The binder covered a helical surface of Testis-expressed sequence 11 from Pelobates cultripes, where a largely nonpolar strip leads into a cluster of charged side chains.

Target sequence: MMSDACLLSYKLSLFCTCDRLILVAQKSCLLMAAAVDMDRAREATDHSEQVELLTKSLNHIQLCQEIWRVLQSTGDFSQDPTEVLLLLYEFEIRAKLNDPRLETVVEAVWELPMLNLKTLETIAHLSMEAPAYYPTICKRALQGALSLHKKQDPMDITRFR

Starting minibinder, 66 residues: SRFQELLARFIARLEEVNANWPSMSKEERRDAVDEKVDMVNEFAEAYAEGGDPAGLREFLRLLLAP

Modelled complex:
Amino acid sequence: MMSDACLLSYKLSLFCTCDRLILVAQKSCLLMAAAVDMDRAREATDHSEQVELLTKSLNHIQLCQEIWRVLQSTGDFSQDPTEVLLLLYEFEIRAKLNDPRLETVVEAVWELPMLNLKTLETIAHLSMEAPAYYPTICKRALQGALSLHKKQDPMDITRFR
Amino acid sequence: SRFQELLARFIARLEEVNANWPSMSKEERRDAVDEKVDMVNEFAEAYAEGGDPAGLREFLRLLLAP
Repeated sequence: MMSDACLLSYKLSLFCTCDRLILVAQKSCLLMAAAVDMDRAREATDHSEQVELLTKSLNHIQLCQEIWRVLQSTGDFSQDPTEVLLLLYEFEIRAKLNDPRLETVVEAVWELPMLNLKTLETIAHLSMEAPAYYPTICKRALQGALSLHKKQDPMDITRFR
Repeated sequence: SRFQELLARFIARLEEVNANWPSMSKEERRDAVDEKVDMVNEFAEAYAEGGDPAGLREFLRLLLAP
């Protein structure tokens, strides 16, 4: 309790007059650095180096998620796609790492209040490209996409098989 | 002050990065992104100890410029 209250007080002390802008800048820079480390991992020739770079990238994404939780507590970000974006980055990195905690990310995505077609298609694509290949997650994403489509325009689902 | 000293140093460095950005290699740009993370974290600590909003706005303008 005291450590939780002290941590919240510390995070709020970073909210001086314009600290919201600093937190946005920190989140933005960490996201760019995560993308940089993912690209370095794609180019790395050593498997151990690839794992190290993807792990660094994941740490950056987790810090972004902490910053986002602080920003959300200020109450003005109802239309911001940041949570979805960070979940998609986390999904991609954990899928590439064959991290069993990928299932927790999948659950978080499915609990999003406004899960849209583009997000589901991205999950399906990433599931198929992962080294471990996740056909069950891919199938569930495609089935979710079909469910959303019946209100807009029926689609020939055979092309997603 | 520490904030003002840091602000002057980081502004000069960001102006250099931004001016060179079009000619920088892919890896040089990646390294600059890593450097920006360190700058923002250090700047945030100094600002919280006693910074001013005008300095903060100038830093952020240059940080996000390219």

Binder helices 2 and 3 lay along the strip, from target Cys18 to Val36, and helix 2 also faced target Asp37, Asp39, Arg40 and Glu43. All structures and outcomes here are computed predictions, unverified by measurement. Each step made substitutions in the parent, the best design up to that point. Residues belong to the binder unless assigned to the target.

## Step 1: positions 36 and 60

Lys36→Trp + Leu60→Phe was predicted to bind far worse than the starting design. Lys36 had only grazed target Cys29, while Leu60 had rested on target Leu21. The added bulk may have been hard to accommodate, but the variant could not be placed reliably.

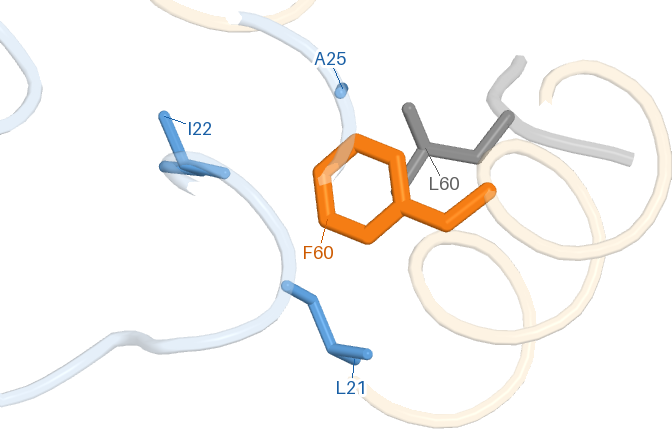
Leu60→Phe, with the old side chain in gray, the new one in orange, and target Leu21, Ile22 and Ala25 in blue. Each close-up shows one of several predicted models, with close polar atoms joined by dashes; the description keeps to bonds found in a majority of the models.

## Step 2: positions 41, 44 and 60

With Asn41→Tyr + Ala44→Tyr + Leu60→Phe, the modelled interaction got weaker. Asn41 had hydrogen-bonded to target Gln26, and Ala44 had sat just within reach of target Ile22 and Gln26. The new pose was uncertain, so a lost hydrogen bond and crowding by the rings remained only possible explanations.

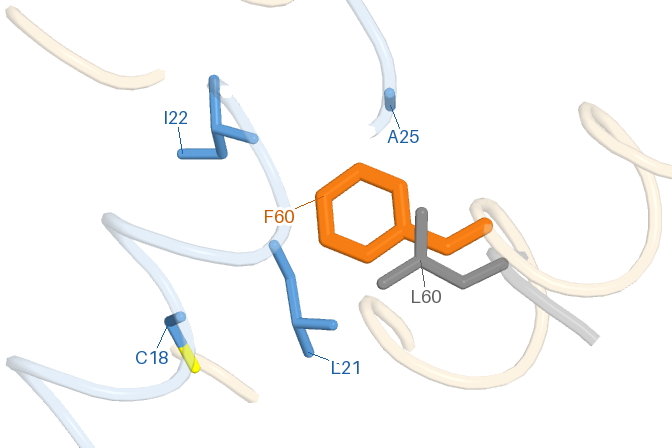
Leu60→Phe beside target Cys18, Leu21, Ile22 and Ala25.

## Step 3: positions 26 and 44

Lys26→Arg + Ala44→Lys weakened the modelled interaction. Arginine kept the charge that had paired Lys26 with target Glu43, whereas Lys44 put a long, charged chain where a methyl group had bordered target Ile22. No dependable pose showed how either was accommodated.

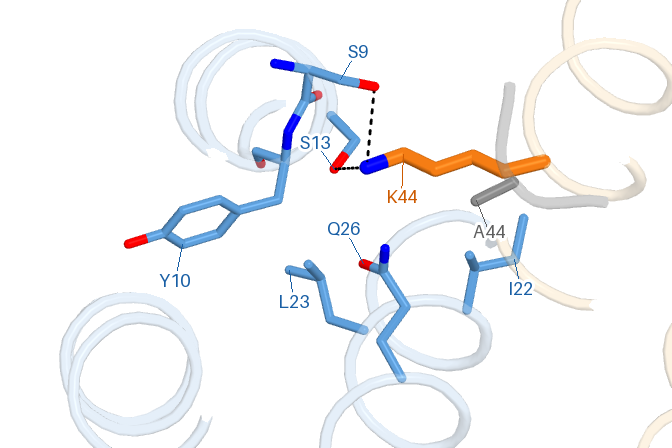
Ala44→Lys amid target residues including Ile22, Leu23 and Gln26.

## Step 4: positions 27, 31 and 34

The variant Glu27→Gln + Asp31→Asn + Asp34→Asn was predicted to bind far worse. All three acids had formed salt bridges with target Arg40. Their neutral amides probably gave up that attraction without supplying a replacement, although the new contacts could not be established.

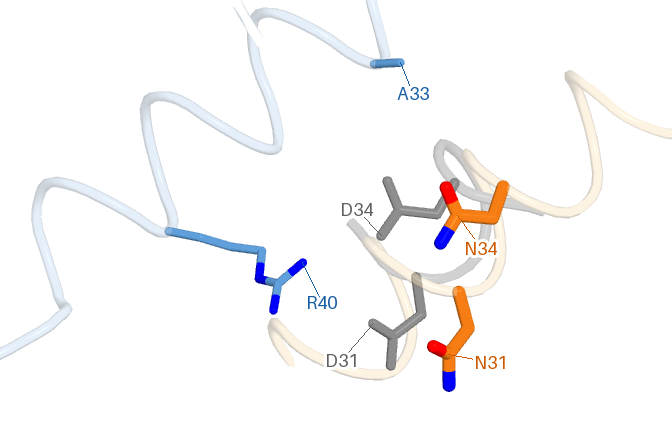
Asp31→Asn + Asp34→Asn near target Ala33 and Arg40.

## Step 5: positions 30, 34 and 54

The variant Arg30→Asp + Asp34→Tyr + Ala54→Glu was predicted to bind far better and became the parent. Asp34 had paired with target Arg40 but lay close to the like charge of target Asp37. Tyr34 instead packed against target Ala33, Val36 and Asp37 and hydrogen-bonded to target Asp37 and Arg40.

Asp30 kept only the contact with target Val36, giving up those of Arg30 with target Asp39, Arg40 and Glu43. Glu27 and Asp31 lost their salt bridges, and position 54 had no lasting contact before or after. Exchanging repulsion for aromatic packing and hydrogen bonds plausibly outweighed the losses, though no substitution was tested alone.

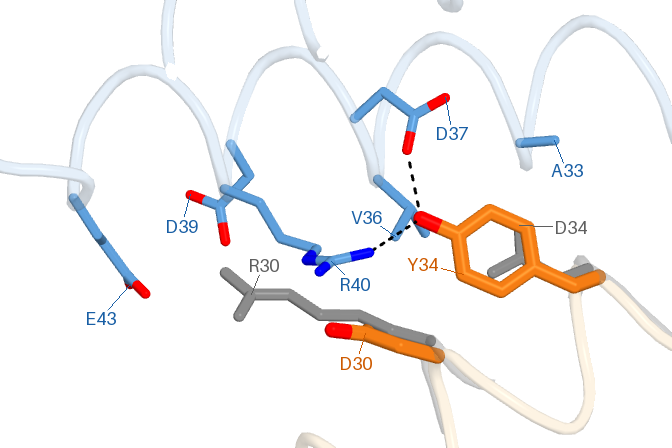
Arg30→Asp + Asp34→Tyr facing target Ala33, Val36, Asp37, Asp39, Arg40 and Glu43.

## Step 6: positions 30 and 36

Against the new parent, Asp30→Glu + Lys36→Asp was predicted to bind worse. The longer Glu30 still met target Val36 and reached target Arg40 to form a salt bridge, but also approached target Asp39, whose repulsion may have offset the gain. Position 36 reversed its charge while remaining at the fringe of target Cys29.

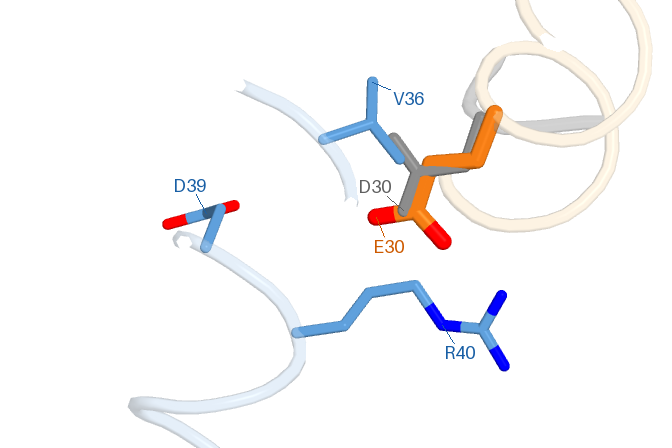
Asp30→Glu with target Val36, Asp39 and Arg40.

## Step 7: positions 33 and 37

Val33→Ile + Val37→Asn made the modelled interaction much weaker. Val33 had nestled against target Met32, Ala33 and Val36, and Val37 against target Cys29 and Leu30. The variant had no trustworthy pose; extra bulk or a polar amide may have been a poor match for this nonpolar patch.

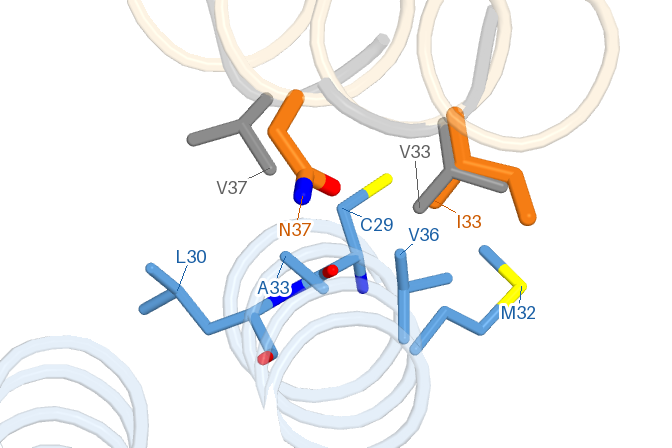
Val33→Ile + Val37→Asn overlaid on the parent's pose, with target Cys29, Leu30, Met32, Ala33 and Val36.

## Step 8: positions 44 and 63

Ala44→Val + Leu63→Met was predicted to bind far worse. The substitutions added branching near target Ile22 and Gln26 and replaced the leucine lying on target Cys29 with a more flexible chain. Both sites stayed nonpolar, suggesting that shape mattered, but the resulting geometry was unresolved.

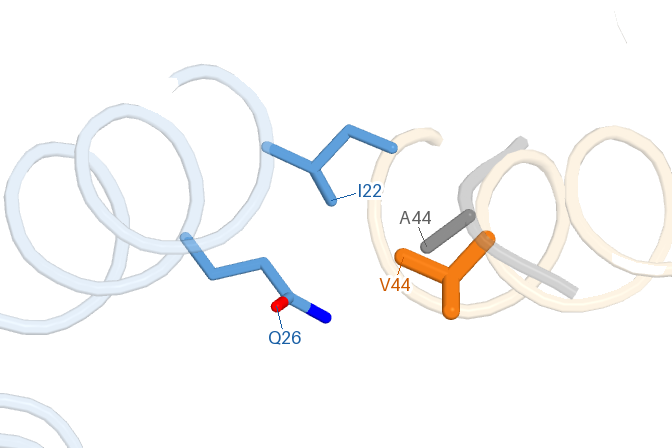
Ala44→Val overlaid on the parent's pose, beside target Ile22 and Gln26.

## Step 9: positions 26 and 53

After Lys26→Val + Pro53→Glu, the modelled interaction got much weaker. In this parent Lys26 paired with target Asp39, and Pro53 lay against target Cys18. Valine cannot form that salt bridge, and glutamate replaced a rigid, nonpolar ring with a flexible acid. With the pose in doubt, either could have been responsible.

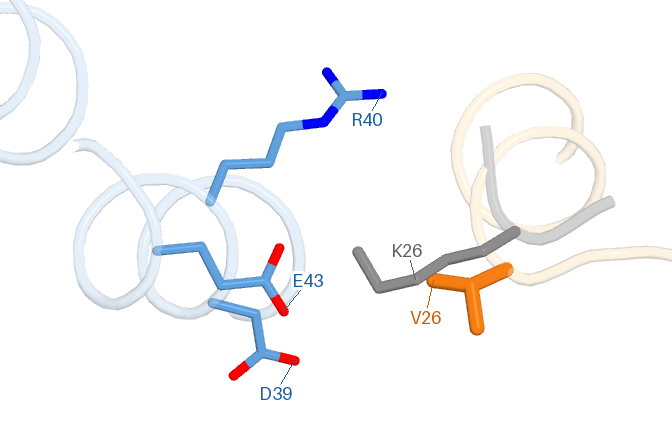
Lys26→Val near target Asp39, Arg40 and Glu43.

## Step 10: positions 34, 37 and 64

Tyr34→Asp + Val37→Ile + Leu64→Met was predicted to bind far worse. Restoring aspartate removed the ring and may have revived the repulsion with target Asp37. Ile37 also enlarged a side chain facing target Cys29 and Leu30, while Leu64 had merely brushed target Ala25 and Ser28. No reliable arrangement emerged.

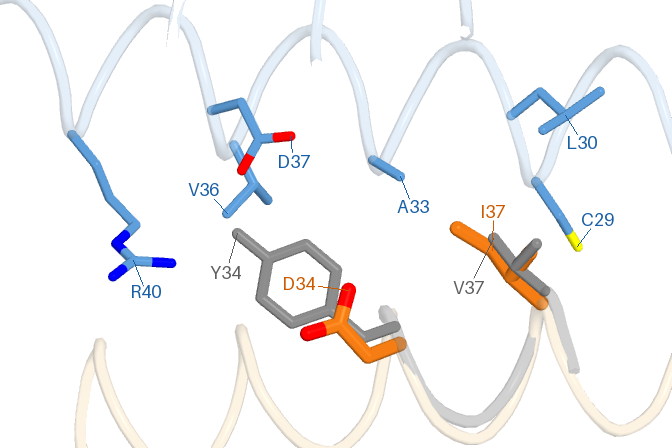
Tyr34→Asp + Val37→Ile overlaid on the parent's pose, with target residues including Cys29, Leu30, Asp37 and Arg40.

## Step 11: positions 26 and 47

Lys26→Ala + Tyr47→Trp greatly weakened the modelled interaction. Trp47 retained the packing against target Cys18 and Ile22 and added a hydrogen bond to target Asp19, but Ala26 lost the salt bridge to target Asp39. As in step 9, removing the lysine may have been costly, though the larger ring could also have contributed.

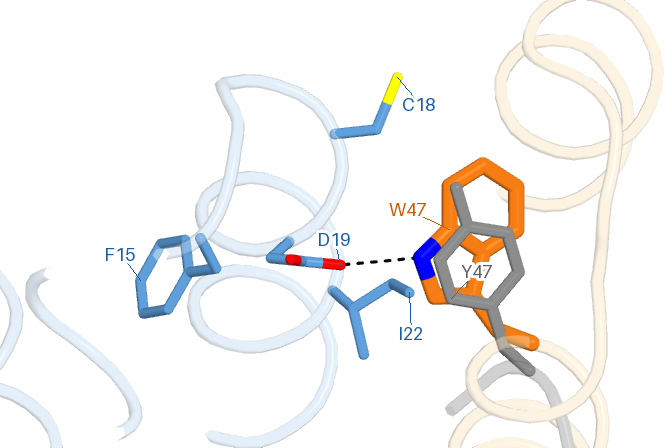
Tyr47→Trp with target Phe15, Cys18, Asp19 and Ile22.

## Step 12: positions 26, 37 and 60

With Lys26→Arg + Val37→Thr + Leu60→Ala, the design was predicted to bind far worse. The salt bridge from position 26 moved from target Asp39 to Glu43, and Asp30 and Asp31 gained bridges to target Arg40. Thr37 kept the valine's contacts and hydrogen-bonded to the backbone of target Cys29; Ala60 still met target Leu21. These contacts did not explain the drop, though reduced nonpolar surface might.

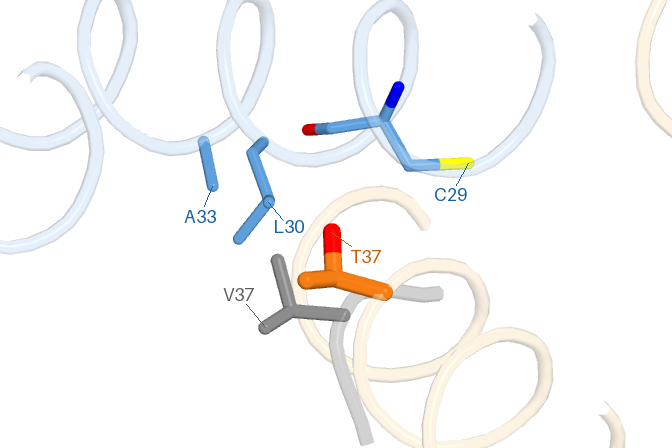
Val37→Thr against target Cys29, Leu30 and Ala33.

## Step 13: positions 30, 44 and 60

Asp30→Leu + Ala44→Ser + Leu60→Ser left the modelled interaction much weaker, with no credible pose. Leu30 removed a charge beside target Val36, while the serines put hydroxyl groups at sites that had faced target Ile22 and Leu21. Small, polar Ser60 was probably a poor substitute for leucine there.

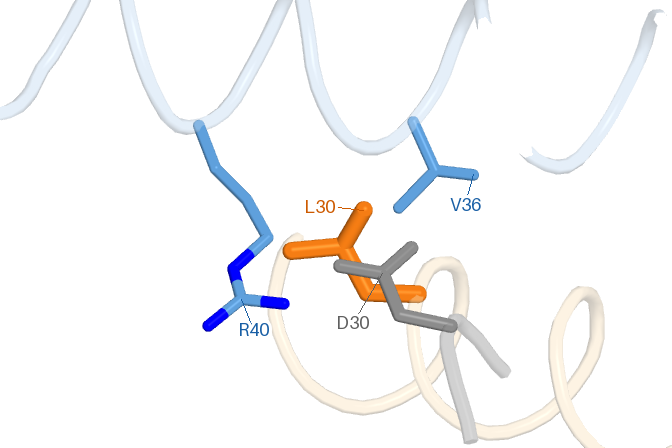
Asp30→Leu near target Val36 and Arg40.

## Step 14: positions 40, 56 and 60

Val40→Ala + Leu56→Asn + Leu60→Gln was predicted to bind worse. Ala40 kept contact with target Gln26 but lost target Ala25 and Cys29. Asn56 kept target Ile22 but lost target Cys18, and Gln60 stayed on target Leu21. Smaller or more polar side chains apparently covered the strip less effectively.

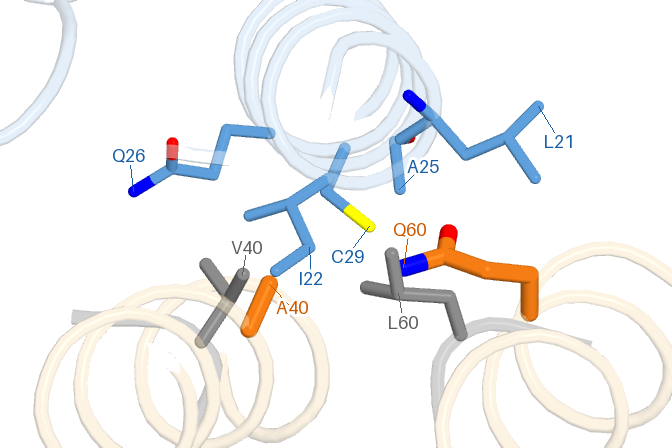
Val40→Ala + Leu60→Gln with target Leu21, Ile22, Ala25, Gln26 and Cys29.

## Step 15: positions 34, 37 and 47

Following Tyr34→Arg + Val37→Ile + Tyr47→Met, the modelled interaction got weaker. The binder adopted a different pose in which none of these formerly packed positions held a steady contact. Arg34 may have been disfavored beside target Arg40, but the rearrangement obscured individual effects.

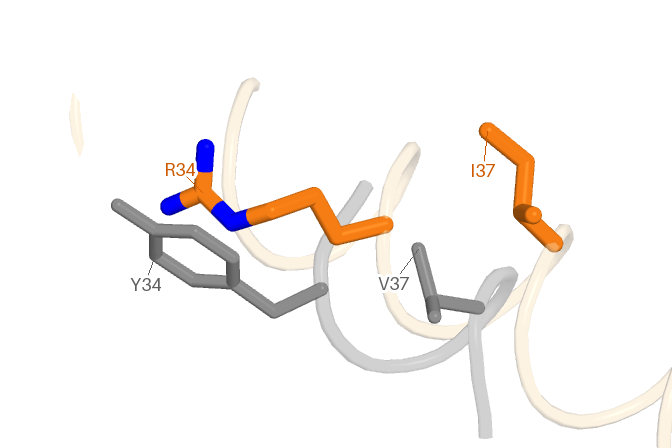
Tyr34→Arg + Val37→Ile with the parent overlaid on the new pose and no target residue near enough to draw.

## Step 16: positions 26 and 63

Lys26→Arg + Leu63→Phe was predicted to bind worse. Arg26 again paired with target Glu43 instead of Asp39, and Phe63 reached target Ala25 as well as Cys29. Elsewhere, Tyr34 lost contact with target Ala33, Val37 with target Leu30, and Val40 with target Cys29, suggesting that helix 2 sat less snugly.

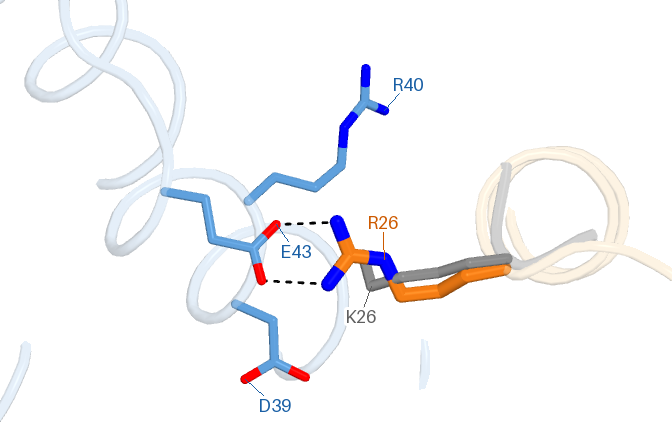
Lys26→Arg beside target Asp39, Arg40 and Glu43.

## Step 17: positions 5 and 57

With Glu5→Ala + Arg57→Leu, the modelled interaction got stronger, and this variant became the parent. Position 5 had no persistent contact in either form. Position 57 traded a glancing contact with target Cys18 for one with target Leu21, and Pro53 gained packing against target Leu14. Helix 3 may have settled more favorably, but the contacts offered only a partial explanation.

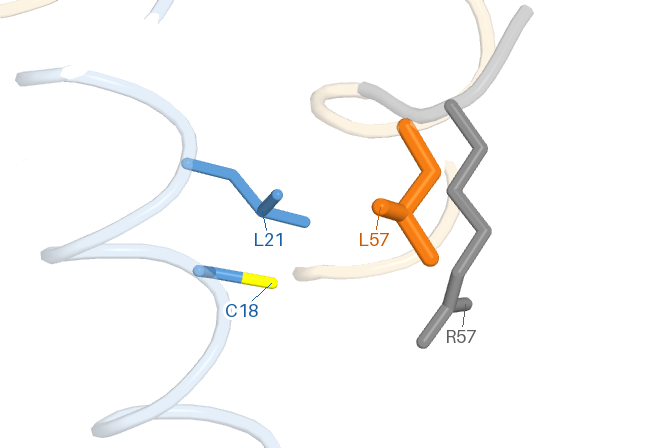
Arg57→Leu near target Cys18 and Leu21.

## Step 18: positions 33, 53 and 56

Val33→His + Pro53→Glu + Leu56→Tyr was predicted to bind far worse than the updated parent. Val33 had covered target Met32, Ala33 and Val36; Pro53, target Leu14; and Leu56, target Cys18 and Ile22. Larger, more polar replacements plausibly disrupted this packing, although their placement was uncertain.

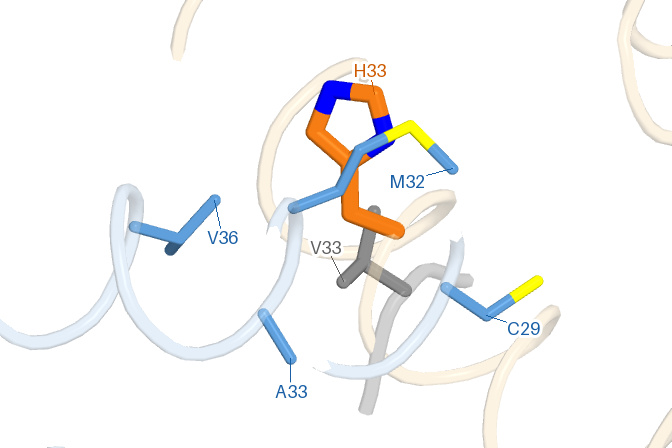
Val33→His with target Cys29, Met32, Ala33 and Val36.

## Step 19: positions 7 and 59

Leu7→Arg + Phe59→Ile weakened the modelled interaction. Neither position consistently touched the target before or after, so interface contacts did not account for the result. The binder's own helical packing may have been disturbed.

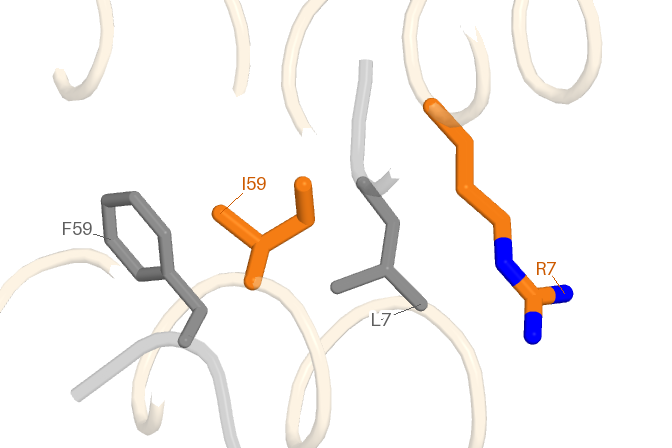
Leu7→Arg + Phe59→Ile, with no target residue within drawing range.

## Final design and target preferences

The best design came from step 17. It carried Glu5→Ala + Arg30→Asp + Asp34→Tyr + Ala54→Glu + Arg57→Leu, had a confidently modelled interface, and was predicted to bind far better than the start.

Final sequence: SRFQALLARFIARLEEVNANWPSMSKEERDDAVYEKVDMVNEFAEAYAEGGDPEGLLEFLRLLLAP

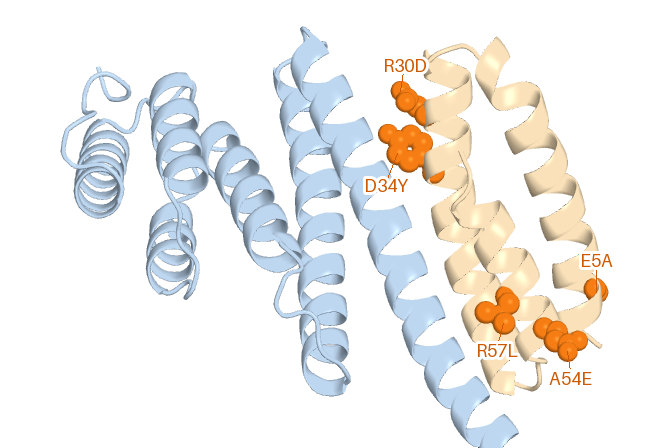
The final complex, with the target in pale blue, the binder in pale orange and side chains that differ from the start as orange spheres.

Since substitutions always came in groups, preferences at single positions were inferred. Along the strip, the predictions favored closely fitted nonpolar side chains: compact valines at 33, 37 and 40 spanning target Ala25 to Val36, and leucines at 56, 60 and 63 covering target Cys18, Leu21, Ile22 and Cys29. Aromatic Tyr47 lay on target Phe15 and Ile22, Pro53 met target Leu14, and the amide of Asn41 hydrogen-bonded to target Gln26.

At the charged end, they favored tyrosine at 34, able both to pack and to hydrogen-bond with target Asp37 and Arg40, alongside a short aspartate at 30 and a retained lysine at 26. They disfavored combinations that enlarged Ala44, made the packed valines and leucines bulkier, smaller or more polar, or put a charge at 34. Extra salt bridges to target Arg40 were not enough to improve predicted binding.